The target was the copper chaperone CopZ from Lactobacillales.

Target sequence: MNTVTYSVPDMSCAHCKARIESEVNKLTGIQNANVDVDDKRLTVSFDNNTLQEDSIVDAVNEAGYTAEKV

Starting antibody Fv, with each chain numbered sequentially: VH: EVQLVQSGAEVKKPGESLKISCKGSGYTLTWDIIGWVRQMPGKGLEWMGDILLDDSITTYSEKFKVQVTISADKSISTAYLQWSSLKASDTAMYYCARFDDTDEDPDSKGFAYWGQGTLVTVSS VL: DIVMTQTPLSLSVTPGQPASISCRSSQSLLNSHGNNQLHWYLQKPGQSPQLLIYKASTRASGVPDRFSGSGSGTDFTLKISRVEAEDVGVYYCSQDFNESITFGQGTKVEIK

Predicted complex (target, then binder):
């Protein structure tokens, strides 16, 4: 299990949390995904044997945003 | 046509529980986010919180997060607003409302669709 | 929370005359995409609110072109070029820039 924090600097409105968490939670291997809109950050706990960080970044892109590892 | 239909008016006493509903129809959107808005008699609009129906991801106003529970049943496209113990100060009109969001534009266009309102009266 | 301040709180207008409502936010509503997350609503007497203007300046579907919105950052204005009897009600600005949505106090528009 890894926990990684991403900066999502282009979070842009109130529903960003729901969109990002929804897309990330679709990935196999996710344990927890939490968005802090005020800090513009995404924290993800996941099984690093099952899931690659690139897949998390891609899921954030599907929600319409950009993720950068902190 | 998008429609939000709310449950009927309620007359309750302090200390009673209540669950009101908001049923959506007429849309097929990726993100179905329903918000709850309070309007006390003669007062303005106050956002209470919202919920993404598919995943039950909720966001609460700090003012309301210990006072109410927002929930959903996605199988019937319905959001709920619930009190465990009503107070006289909960007397208000309660609206549900829906964002107009699409995959092409991640930025909110505000609350484009509104329910008809549910009047809740709490009196001793 | 972002505080939304409307002025005036009440406005009495002769039919056919212009009206202007100001909304100020306690912080910038301009997001990283270049959009202002500021919306205007009208609540007519006895009705639910309805969206008039979104993202500061775009009219919602079915809204007459006598309604216009302008401004950016912290200062926004709703204008009605010629007020009609059907425009009576309370106008609210609202922000959804962050996850805590807030409304202005409302501006009651009446026909004189």
């Amino acid at each position: 299990m890894n926990t990684v924090t991403y900066s999502v600097p282009d979070m842009s409105c109130a529903h960003c949390k729901a969109r990002i968490e929804s897309e990330v939670n679709k990935l196999t291997g996710i344990q927890n995904a939490n968005v802090d809109v005020d800090d513009k950050r995404l924290t993800v706990s996941f099984d690093n044997n099952t899931l690659q960080e690139d897949s998390i970044v891609d899921a954030v892109n599907e929600a319409g945003y950009t993720a950068e590892k902190v | 046509e998008v429609q939000l239909v709310q449950s009927g008016a309620e007359v309750k006493k302090p200390g009673e529980s209540l669950k009101i509903s908001c049923k959506g129809s007429g849309y097929t959107l990726t993100w179905d986010i329903i918000g709850w808005v309070r309007q006390m008699p003669g007062k303005g609009l106050e956002w209470m919180g919202d919920i993404l129906l598919d995943d039950s991801i909720t966001t609460y106003s700090e003012k309301f997060k210990v006072q109410v529970t927002i929930s959903a049943d996605k199988s019937i496209s319905t959001a709920y607003l619930q009190w465990s113990s009503l107070k006289a100060s909960d007397t208000a009109m309660y609206y549900c409302a829906r964002f107009d969001d699409t995959d092409e534009d991640p930025d909110s266009k505000g609350f484009a669709y509104w329910g008809q309102g549910t009047l809740v009266t709490v009196s001793s | 929370d972002i505080v939304m301040t409307q002025t005036p709180l009440s406005l009495s207008v002769t039919p056919g005359q212009p009206a202007s409502i100001s909304c100020r936010s306690s912080q910038s509503l301009l997001n990283s995409h270049g959009n202002n997350q500021l919306h205007w609503y009208l609540q007519k007497p006895g009705q639910s609110p309805q969206l008039l203007i979104y993202k500061a300046s775009t009219r919602a579907s079915g809204v007459p072109d006598r309604f216009s919105g302008s401004g950016s950052g912290t200062d926004f204005t709703l204008k009605i070029s010629r007020v009609e009897a059907e425009d009576v009600g309370v106008y609210y600005c609202s922000q959804d820039f962050n996850e805590s949505i807030t409304f202005g106090q409302g501006t009651k528009v009446e026909i004189k």

All structures and outcomes here were computed predictions, and binding was never measured.

## Mutant 1

Light-chain Glu99→Ser made predicted binding stronger than in the starting design. In CDR-L3, the glutamate had rested against target Val37 while holding its negative charge close to target Asp36 and Asp38. Serine kept the Val37 contact and formed hydrogen bonds to Asp38 through both its backbone and its side chain. The gain probably came from replacing a repelled carboxylate with a small, neutral hydrogen-bond donor. This mutant became the current lead.

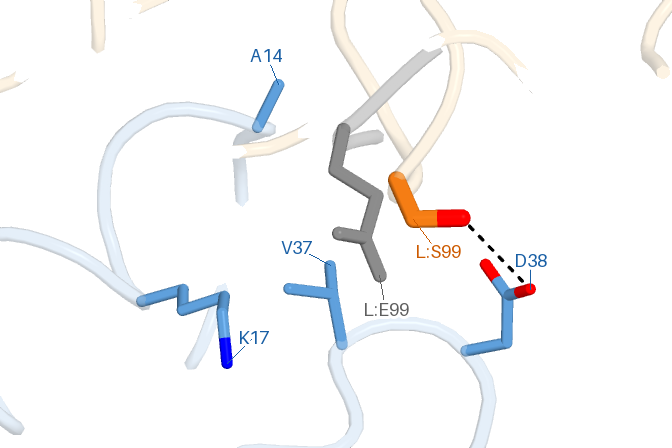
Light-chain Glu99→Ser beside target Ala14, Lys17, Val37 and Asp38, with the old side chain in gray, the new one in orange and the target residues in blue. Each close-up shows one of several predicted models, with close polar atoms joined by dashes; a bond that most other predictions lack is treated as absent in the text.

## Mutant 2

With heavy-chain Thr59→Ile / light-chain Asn31→Asp, computed binding went down. The CDR-H2 threonine had only grazed target Lys17, and isoleucine made fuller contact with it. In CDR-L1, aspartate stayed against target Ser12, as asparagine had, and added a hydrogen bond to it.

Both contacts looked like gains, so they did not explain the result. An added negative charge near the target loop that carries Asp10 was one possible cost, but neither substitution was tested alone. The current lead was kept.

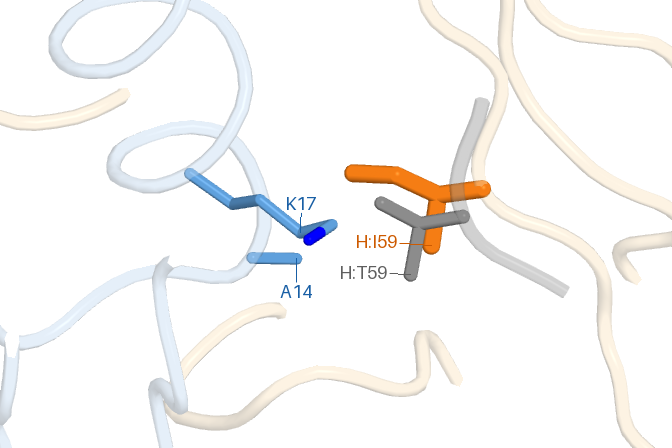
Heavy-chain Thr59→Ile with target Ala14 and Lys17.

## Mutant 3

Light-chain Ser32→Phe left predicted binding essentially unchanged. In the current lead, this CDR-L1 serine made only glancing contact with target Pro9 and Asp10, whereas the phenyl ring lay against both. Aromatic rings often pair well with proline, but here the added contact brought no clear benefit, perhaps because covering part of a charged aspartate offset it. The substitution was not adopted from this mutant.

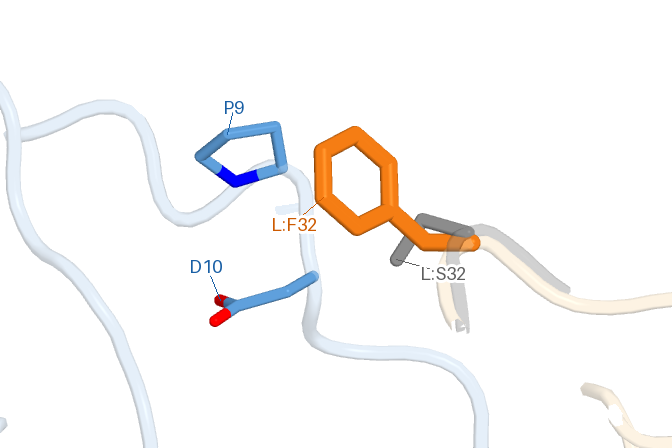
Light-chain Ser32→Phe with target Pro9 and Asp10.

## Mutant 4

Heavy-chain Trp31→Ala / Pro106→Glu was strongly disfavored by the calculation. The CDR-H1 tryptophan had spanned target Arg19, Glu23 and Ala63, all in helices. The CDR-H3 proline had sat against target Tyr65 and hydrogen-bonded to it through the backbone.

The mutant could not be placed reliably on the target, so its new contacts were unknown. Alanine lacks the broad surface of an indole, and glutamate replaces a rigid ring with a flexible, charged chain. Either change could have undermined the interface, and neither was carried forward.

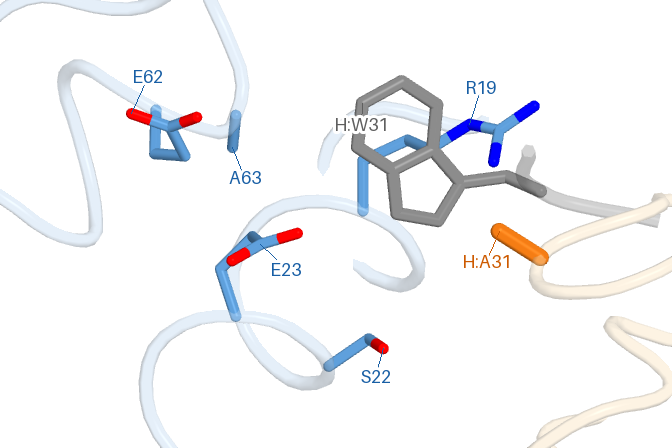
Heavy-chain Trp31→Ala with target Arg19, Ser22, Glu23, Glu62 and Ala63.

## Mutant 5

The combination of heavy-chain Asp55→Tyr / Thr58→Ile / Phe99→Tyr gave a better predicted binder. In CDR-H2, Asp55 had touched and hydrogen-bonded to target Ser22. Tyrosine gave up that bond but reached farther along the target helix, covering Ser22, Asn25 and Lys26. Heavy-chain residue 58 brushed target Lys17 both before and after, and residue 99 in CDR-H3 stayed against target His15.

Elsewhere in the heavy chain, Trp31 gained a hydrogen bond to target Glu23, Leu52 reached target Ser22, and Pro106 met target Gly64. The wider coverage by Tyr55 was a plausible source of the gain, although its share could not be separated from the others. All three substitutions entered the current lead.

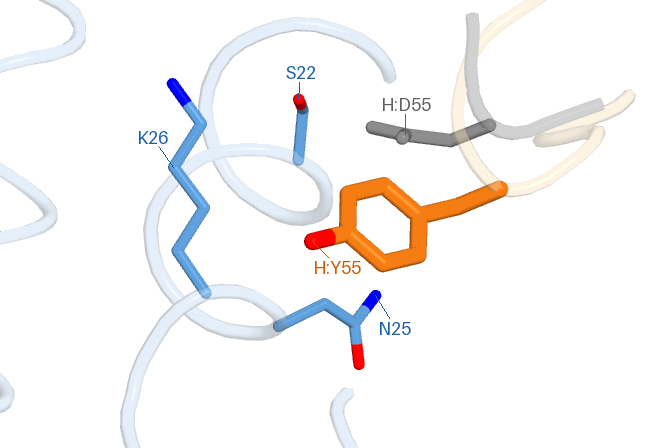
Heavy-chain Asp55→Tyr with target Ser22, Asn25 and Lys26.

## Mutant 6

Predicted binding was much weaker for heavy-chain Leu52→Lys / Tyr55→Lys / light-chain Asn98→Phe. In the current lead, heavy-chain Leu52 and Tyr55 together covered target Ala18, Ser22, Asn25 and Lys26, while light-chain Asn98 in CDR-L3 shared a backbone-to-backbone hydrogen bond with target Ser12.

No dependable bound arrangement emerged for the mutant. The two lysines may have been repelled by a target helix that already carries Lys17, Arg19 and Lys26, and the phenylalanine may have crowded CDR-L3. The set was dropped.

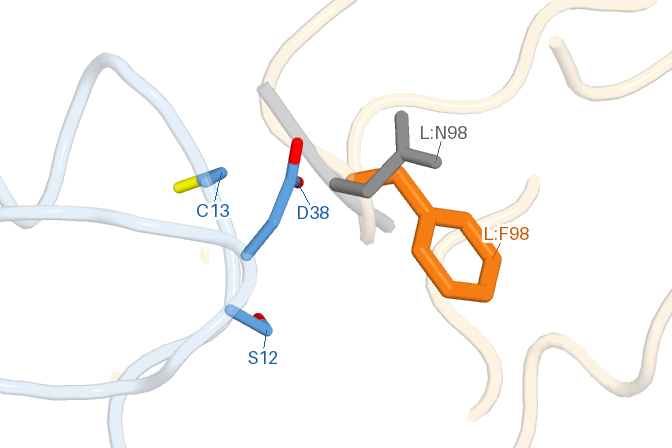
Light-chain Asn98→Phe, laid onto the earlier design's pose, with target Ser12, Cys13 and Asp38.

## Mutant 7

Heavy-chain Ile57→His / Tyr99→Thr / Pro106→Tyr was computed to be highly unfavorable. Ile57 in CDR-H2 had nestled among target Lys17, Ala18, Glu21 and Ser22. In CDR-H3, Tyr99 had leaned on target His15, and Pro106 had contacted target Gly64 and Tyr65, with a backbone hydrogen bond to the latter.

The modelled complex was too uncertain to show what replaced these contacts. A more polar residue at 57, the loss of the ring at 99 and extra bulk at 106 could each have spoiled the fit. The current lead stood.

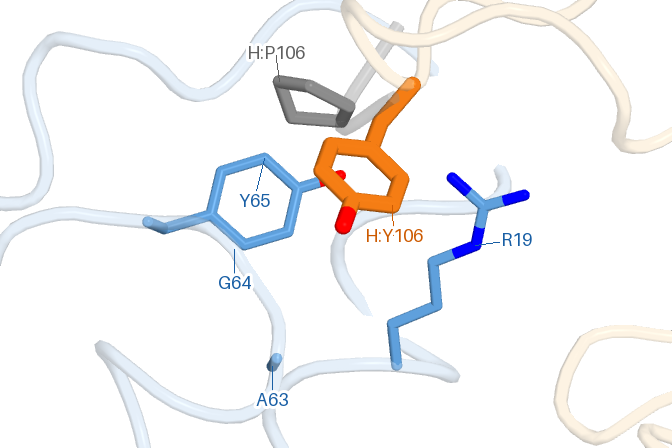
Heavy-chain Pro106→Tyr with target Arg19, Ala63, Gly64 and Tyr65.

## Mutant 8

Heavy-chain Asp103→Pro / light-chain Ser32→Phe was favored by the calculation. The CDR-H3 aspartate had made no consistent contact with the target, and proline only just reached target Arg19. The light-chain phenylalanine again turned a glancing contact with target Pro9 and Asp10 into a fuller one. Heavy-chain Pro106 lost its contact with target Gly64.

Since Ser32→Phe alone had been neutral in mutant 3, the result pointed toward the proline, which may have stiffened CDR-H3 or removed an unhelpful charge. That inference was tentative, because the current lead had changed in between and the two substitutions might have acted together. Both were carried forward.

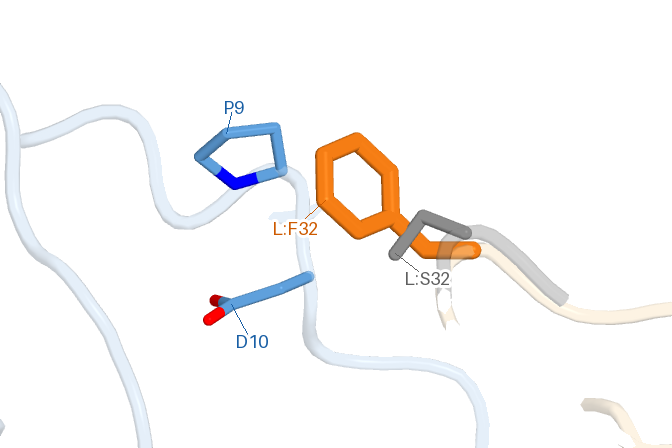
Light-chain Ser32→Phe beside target Pro9 and Asp10.

## Mutant 9

Computed binding fell sharply with heavy-chain Tyr99→Thr / Asp105→Glu / light-chain Ser99→Trp. In CDR-H3, Tyr99 had contacted target His15, and the backbone of Asp105 had hydrogen-bonded to target Arg19. Light-chain Ser99 had touched target Val37 and bonded to target Asp38.

The prediction did not settle on a trustworthy complex. Tryptophan was probably too large for the site that serine occupied, and threonine may have left target His15 less well covered. Even the conservative change at heavy-chain 105 could not be ruled out as a cause. None of the three was kept.

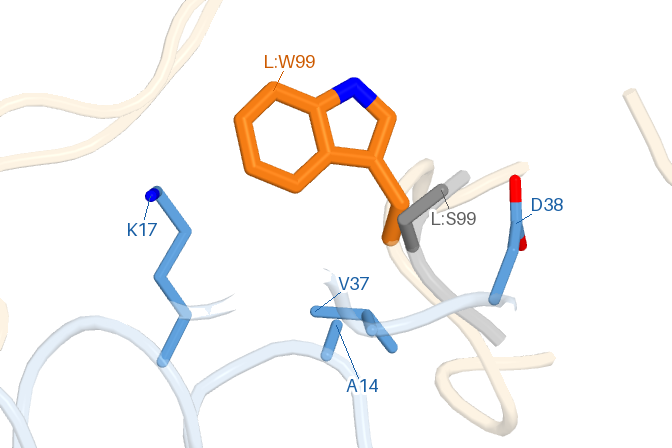
Light-chain Ser99→Trp with target Ala14, Lys17, Val37 and Asp38.

## Mutant 10

Heavy-chain Trp31→Tyr / light-chain Asp96→Pro produced a poorer predicted binder. Tyrosine preserved the tryptophan's contacts with target Arg19 and Glu23, including the hydrogen bond to Glu23, but did not reach target Ala63. In CDR-L3, Asp96 had skimmed target Ser12 and Cys13, and proline instead made a backbone-to-backbone hydrogen bond with target Ala14.

Other contacts shifted in both directions. Heavy-chain Pro106 gained target Gly64 and light-chain Phe97 gained target Ser12, while heavy-chain Ser108 lost target His15 and light-chain Ser99 lost target Val37. The losses may have outweighed the gains, though the contacts did not show which substitution was responsible. The current lead was unchanged.

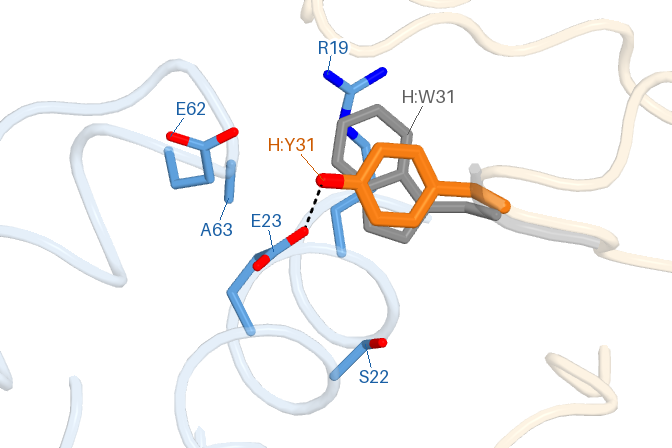
Heavy-chain Trp31→Tyr with target Arg19, Ser22, Glu23, Glu62 and Ala63.

## Mutant 11

Heavy-chain Pro106→Lys / light-chain Phe97→Thr weakened predicted binding greatly. Lysine retained the backbone hydrogen bond to target Tyr65 but lost the close fit that proline had made against that residue. Light-chain residue 97, in CDR-L3, made only marginal contact with target Ser12 and Cys13 in either form.

Heavy-chain Asp107 gained a hydrogen bond to target Ser12. However, heavy-chain Trp31 lost both its contact and its hydrogen bond with target Glu23, and heavy-chain Tyr55 lost target Lys26. These changes in other loops suggested that the binder had shifted on the helix, possibly because proline no longer shaped CDR-H3. The pair was discarded.

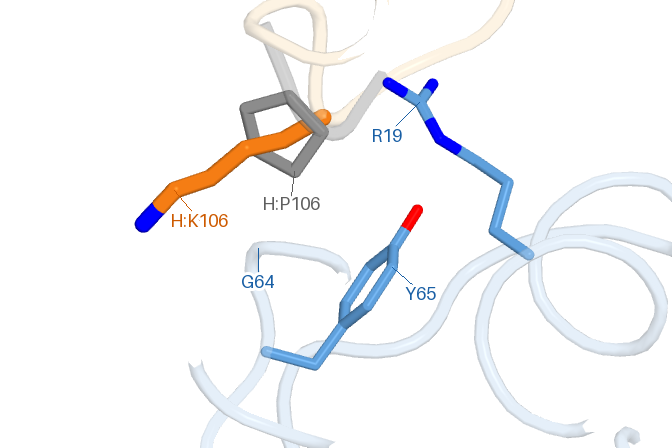
Heavy-chain Pro106→Lys with target Arg19, Gly64 and Tyr65.

## Mutant 12

The calculation heavily disfavored heavy-chain Tyr55→Asn / Asp107→Ile / light-chain Asn98→Val. Of the three original residues, only heavy-chain Tyr55 had made substantial contact, along target Ser22, Asn25 and Lys26. Heavy-chain Asp107 in CDR-H3 had grazed target His15, and light-chain Asn98 by now lay loosely beside target Ser12, Cys13, Ala14, Val37 and Asp38.

The mutant's position on the target was too uncertain to interpret. Asparagine probably could not match the reach of tyrosine, and the two branched, nonpolar residues may have distorted loops that had been polar at those positions. The current lead was retained.

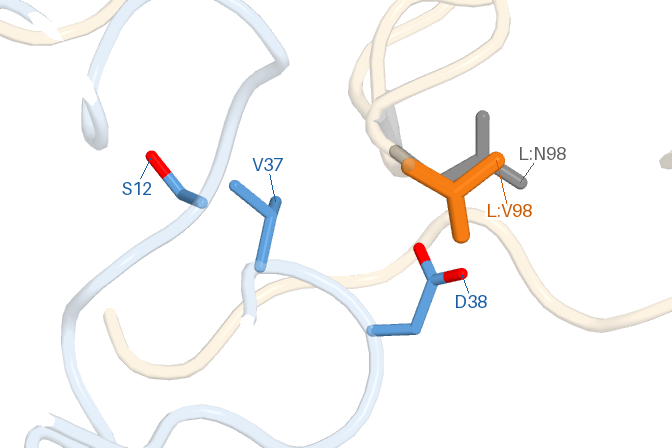
Light-chain Asn98→Val with target Ser12, Val37 and Asp38.

## Mutant 13

Heavy-chain Pro106→Tyr / light-chain Asn31→Tyr gave a far poorer predicted binder. The proline had supplied a close contact and a backbone hydrogen bond to target Tyr65, whereas the CDR-L1 asparagine had scarcely reached target Ser12. No reliable complex was obtained with the two tyrosines.

Every mutant that replaced heavy-chain Pro106, whether with glutamate, lysine or tyrosine, had fared much worse. This suggested a need for proline there, although each had also carried other substitutions. Neither tyrosine was kept.

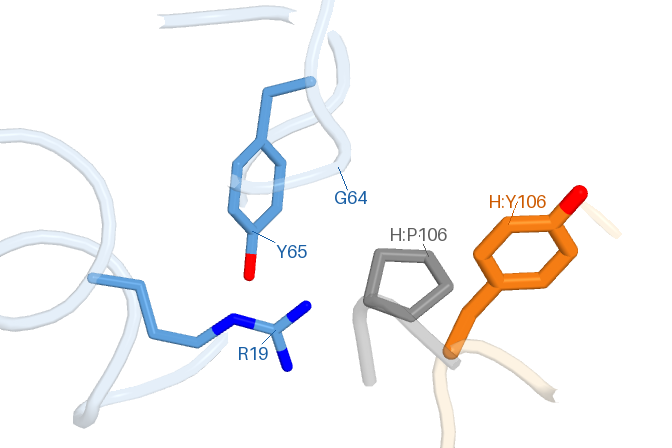
Heavy-chain Pro106→Tyr, laid onto the earlier design's pose, with target Arg19, Gly64 and Tyr65.

## Mutant 14

With heavy-chain Trp31→Tyr / light-chain Ser99→Met, computed binding went down steeply. Tyrosine again held target Arg19 and Glu23, kept the Glu23 hydrogen bond and lost target Ala63, this time also touching target Ser22. Methionine kept target Val37 and reached target Lys17, but gave up the hydrogen bonds to target Asp38. Heavy-chain Pro106 regained target Gly64.

The drop was larger than in mutant 10, which shared Trp31→Tyr. This hinted that extra nonpolar contact could not make up for the bonds to Asp38, though the comparison did not isolate the methionine. Both substitutions were rejected.

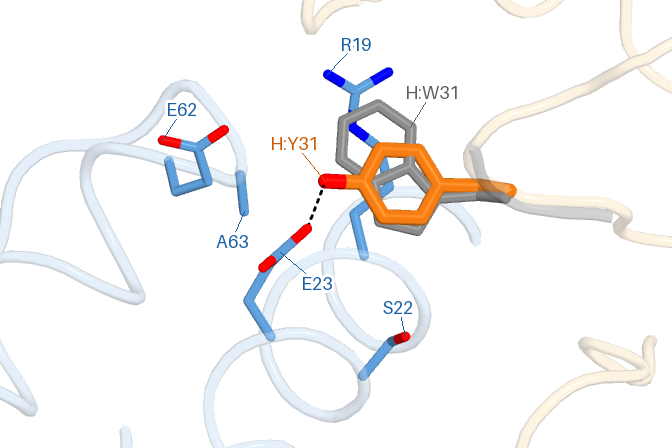
Heavy-chain Trp31→Tyr beside target Arg19, Ser22, Glu23, Glu62 and Ala63.

## Mutant 15

On its own, heavy-chain Leu52→Val was computed to be unfavorable. The CDR-H2 leucine had bridged target Ala18 and Ser22, one helical turn apart, while valine reached only Ala18. Light-chain Ser99 also lost its contact with target Val37. Because both side chains are nonpolar, the cost probably lay in the shorter reach or different branching of valine. Leucine was retained.

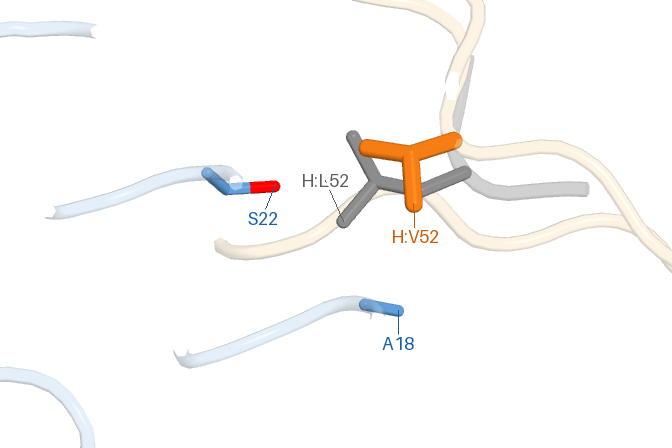
Heavy-chain Leu52→Val with target Ala18 and Ser22.

## Final design

The best design was mutant 8, which differed from the start by heavy-chain Asp55→Tyr / Thr58→Ile / Phe99→Tyr / Asp103→Pro and light-chain Ser32→Phe / Glu99→Ser. Its predicted binding was much stronger than that of the starting design, and its interface was modelled with moderate confidence.

Final sequence: VH: EVQLVQSGAEVKKPGESLKISCKGSGYTLTWDIIGWVRQMPGKGLEWMGDILLDYSIITYSEKFKVQVTISADKSISTAYLQWSSLKASDTAMYYCARYDDTPEDPDSKGFAYWGQGTLVTVSS VL: DIVMTQTPLSLSVTPGQPASISCRSSQSLLNFHGNNQLHWYLQKPGQSPQLLIYKASTRASGVPDRFSGSGSGTDFTLKISRVEAEDVGVYYCSQDFNSSITFGQGTKVEIK

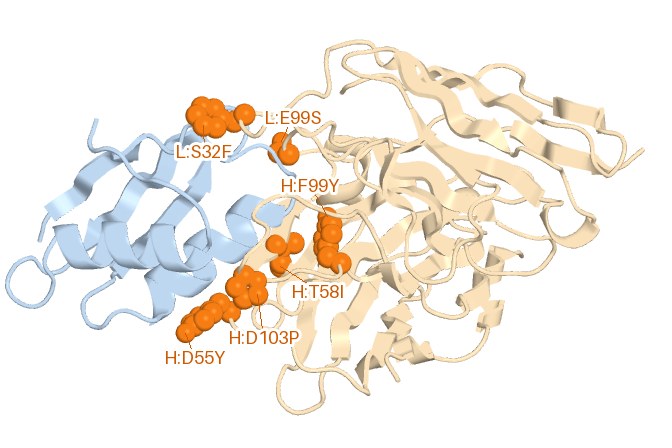
The whole final complex, with the target in pale blue, the binder in pale orange and the side chains that differ from the start as orange spheres.

## What the predictions favored against CopZ

Along the target helix from His15 to Lys26, the predictions favored aromatic and nonpolar heavy-chain residues long enough to span neighboring turns. These were Trp31 over target Arg19 and Glu23 and out to Ala63, Leu52 and Ile57 around target Ala18 and Ser22, and Tyr55 toward target Asn25 and Lys26. Target His15 was met by an aromatic ring at heavy-chain 99 and a hydrogen bond from heavy-chain Asp101, with Ile33 and Ser108 of the same chain alongside. CDR-H3 fared best with Pro106 against target Tyr65, and probably benefited from Pro103.

In the light chain, the clearest preference was for a small, neutral hydrogen-bond donor at position 99, facing target Asp38. Light-chain Phe32 covered target Pro9 and Asp10 but made no clear difference alone.

Single substitutions argued against a negative charge at light-chain 99 and a shorter side chain at heavy-chain 52. With less certainty, the combined mutants argued against replacing heavy-chain Pro106, shrinking the aromatics at heavy-chain 31, 55 or 99, pointing lysines at the target helix, and placing bulky nonpolar residues at light-chain 99. Added contact did not by itself ensure stronger predicted binding.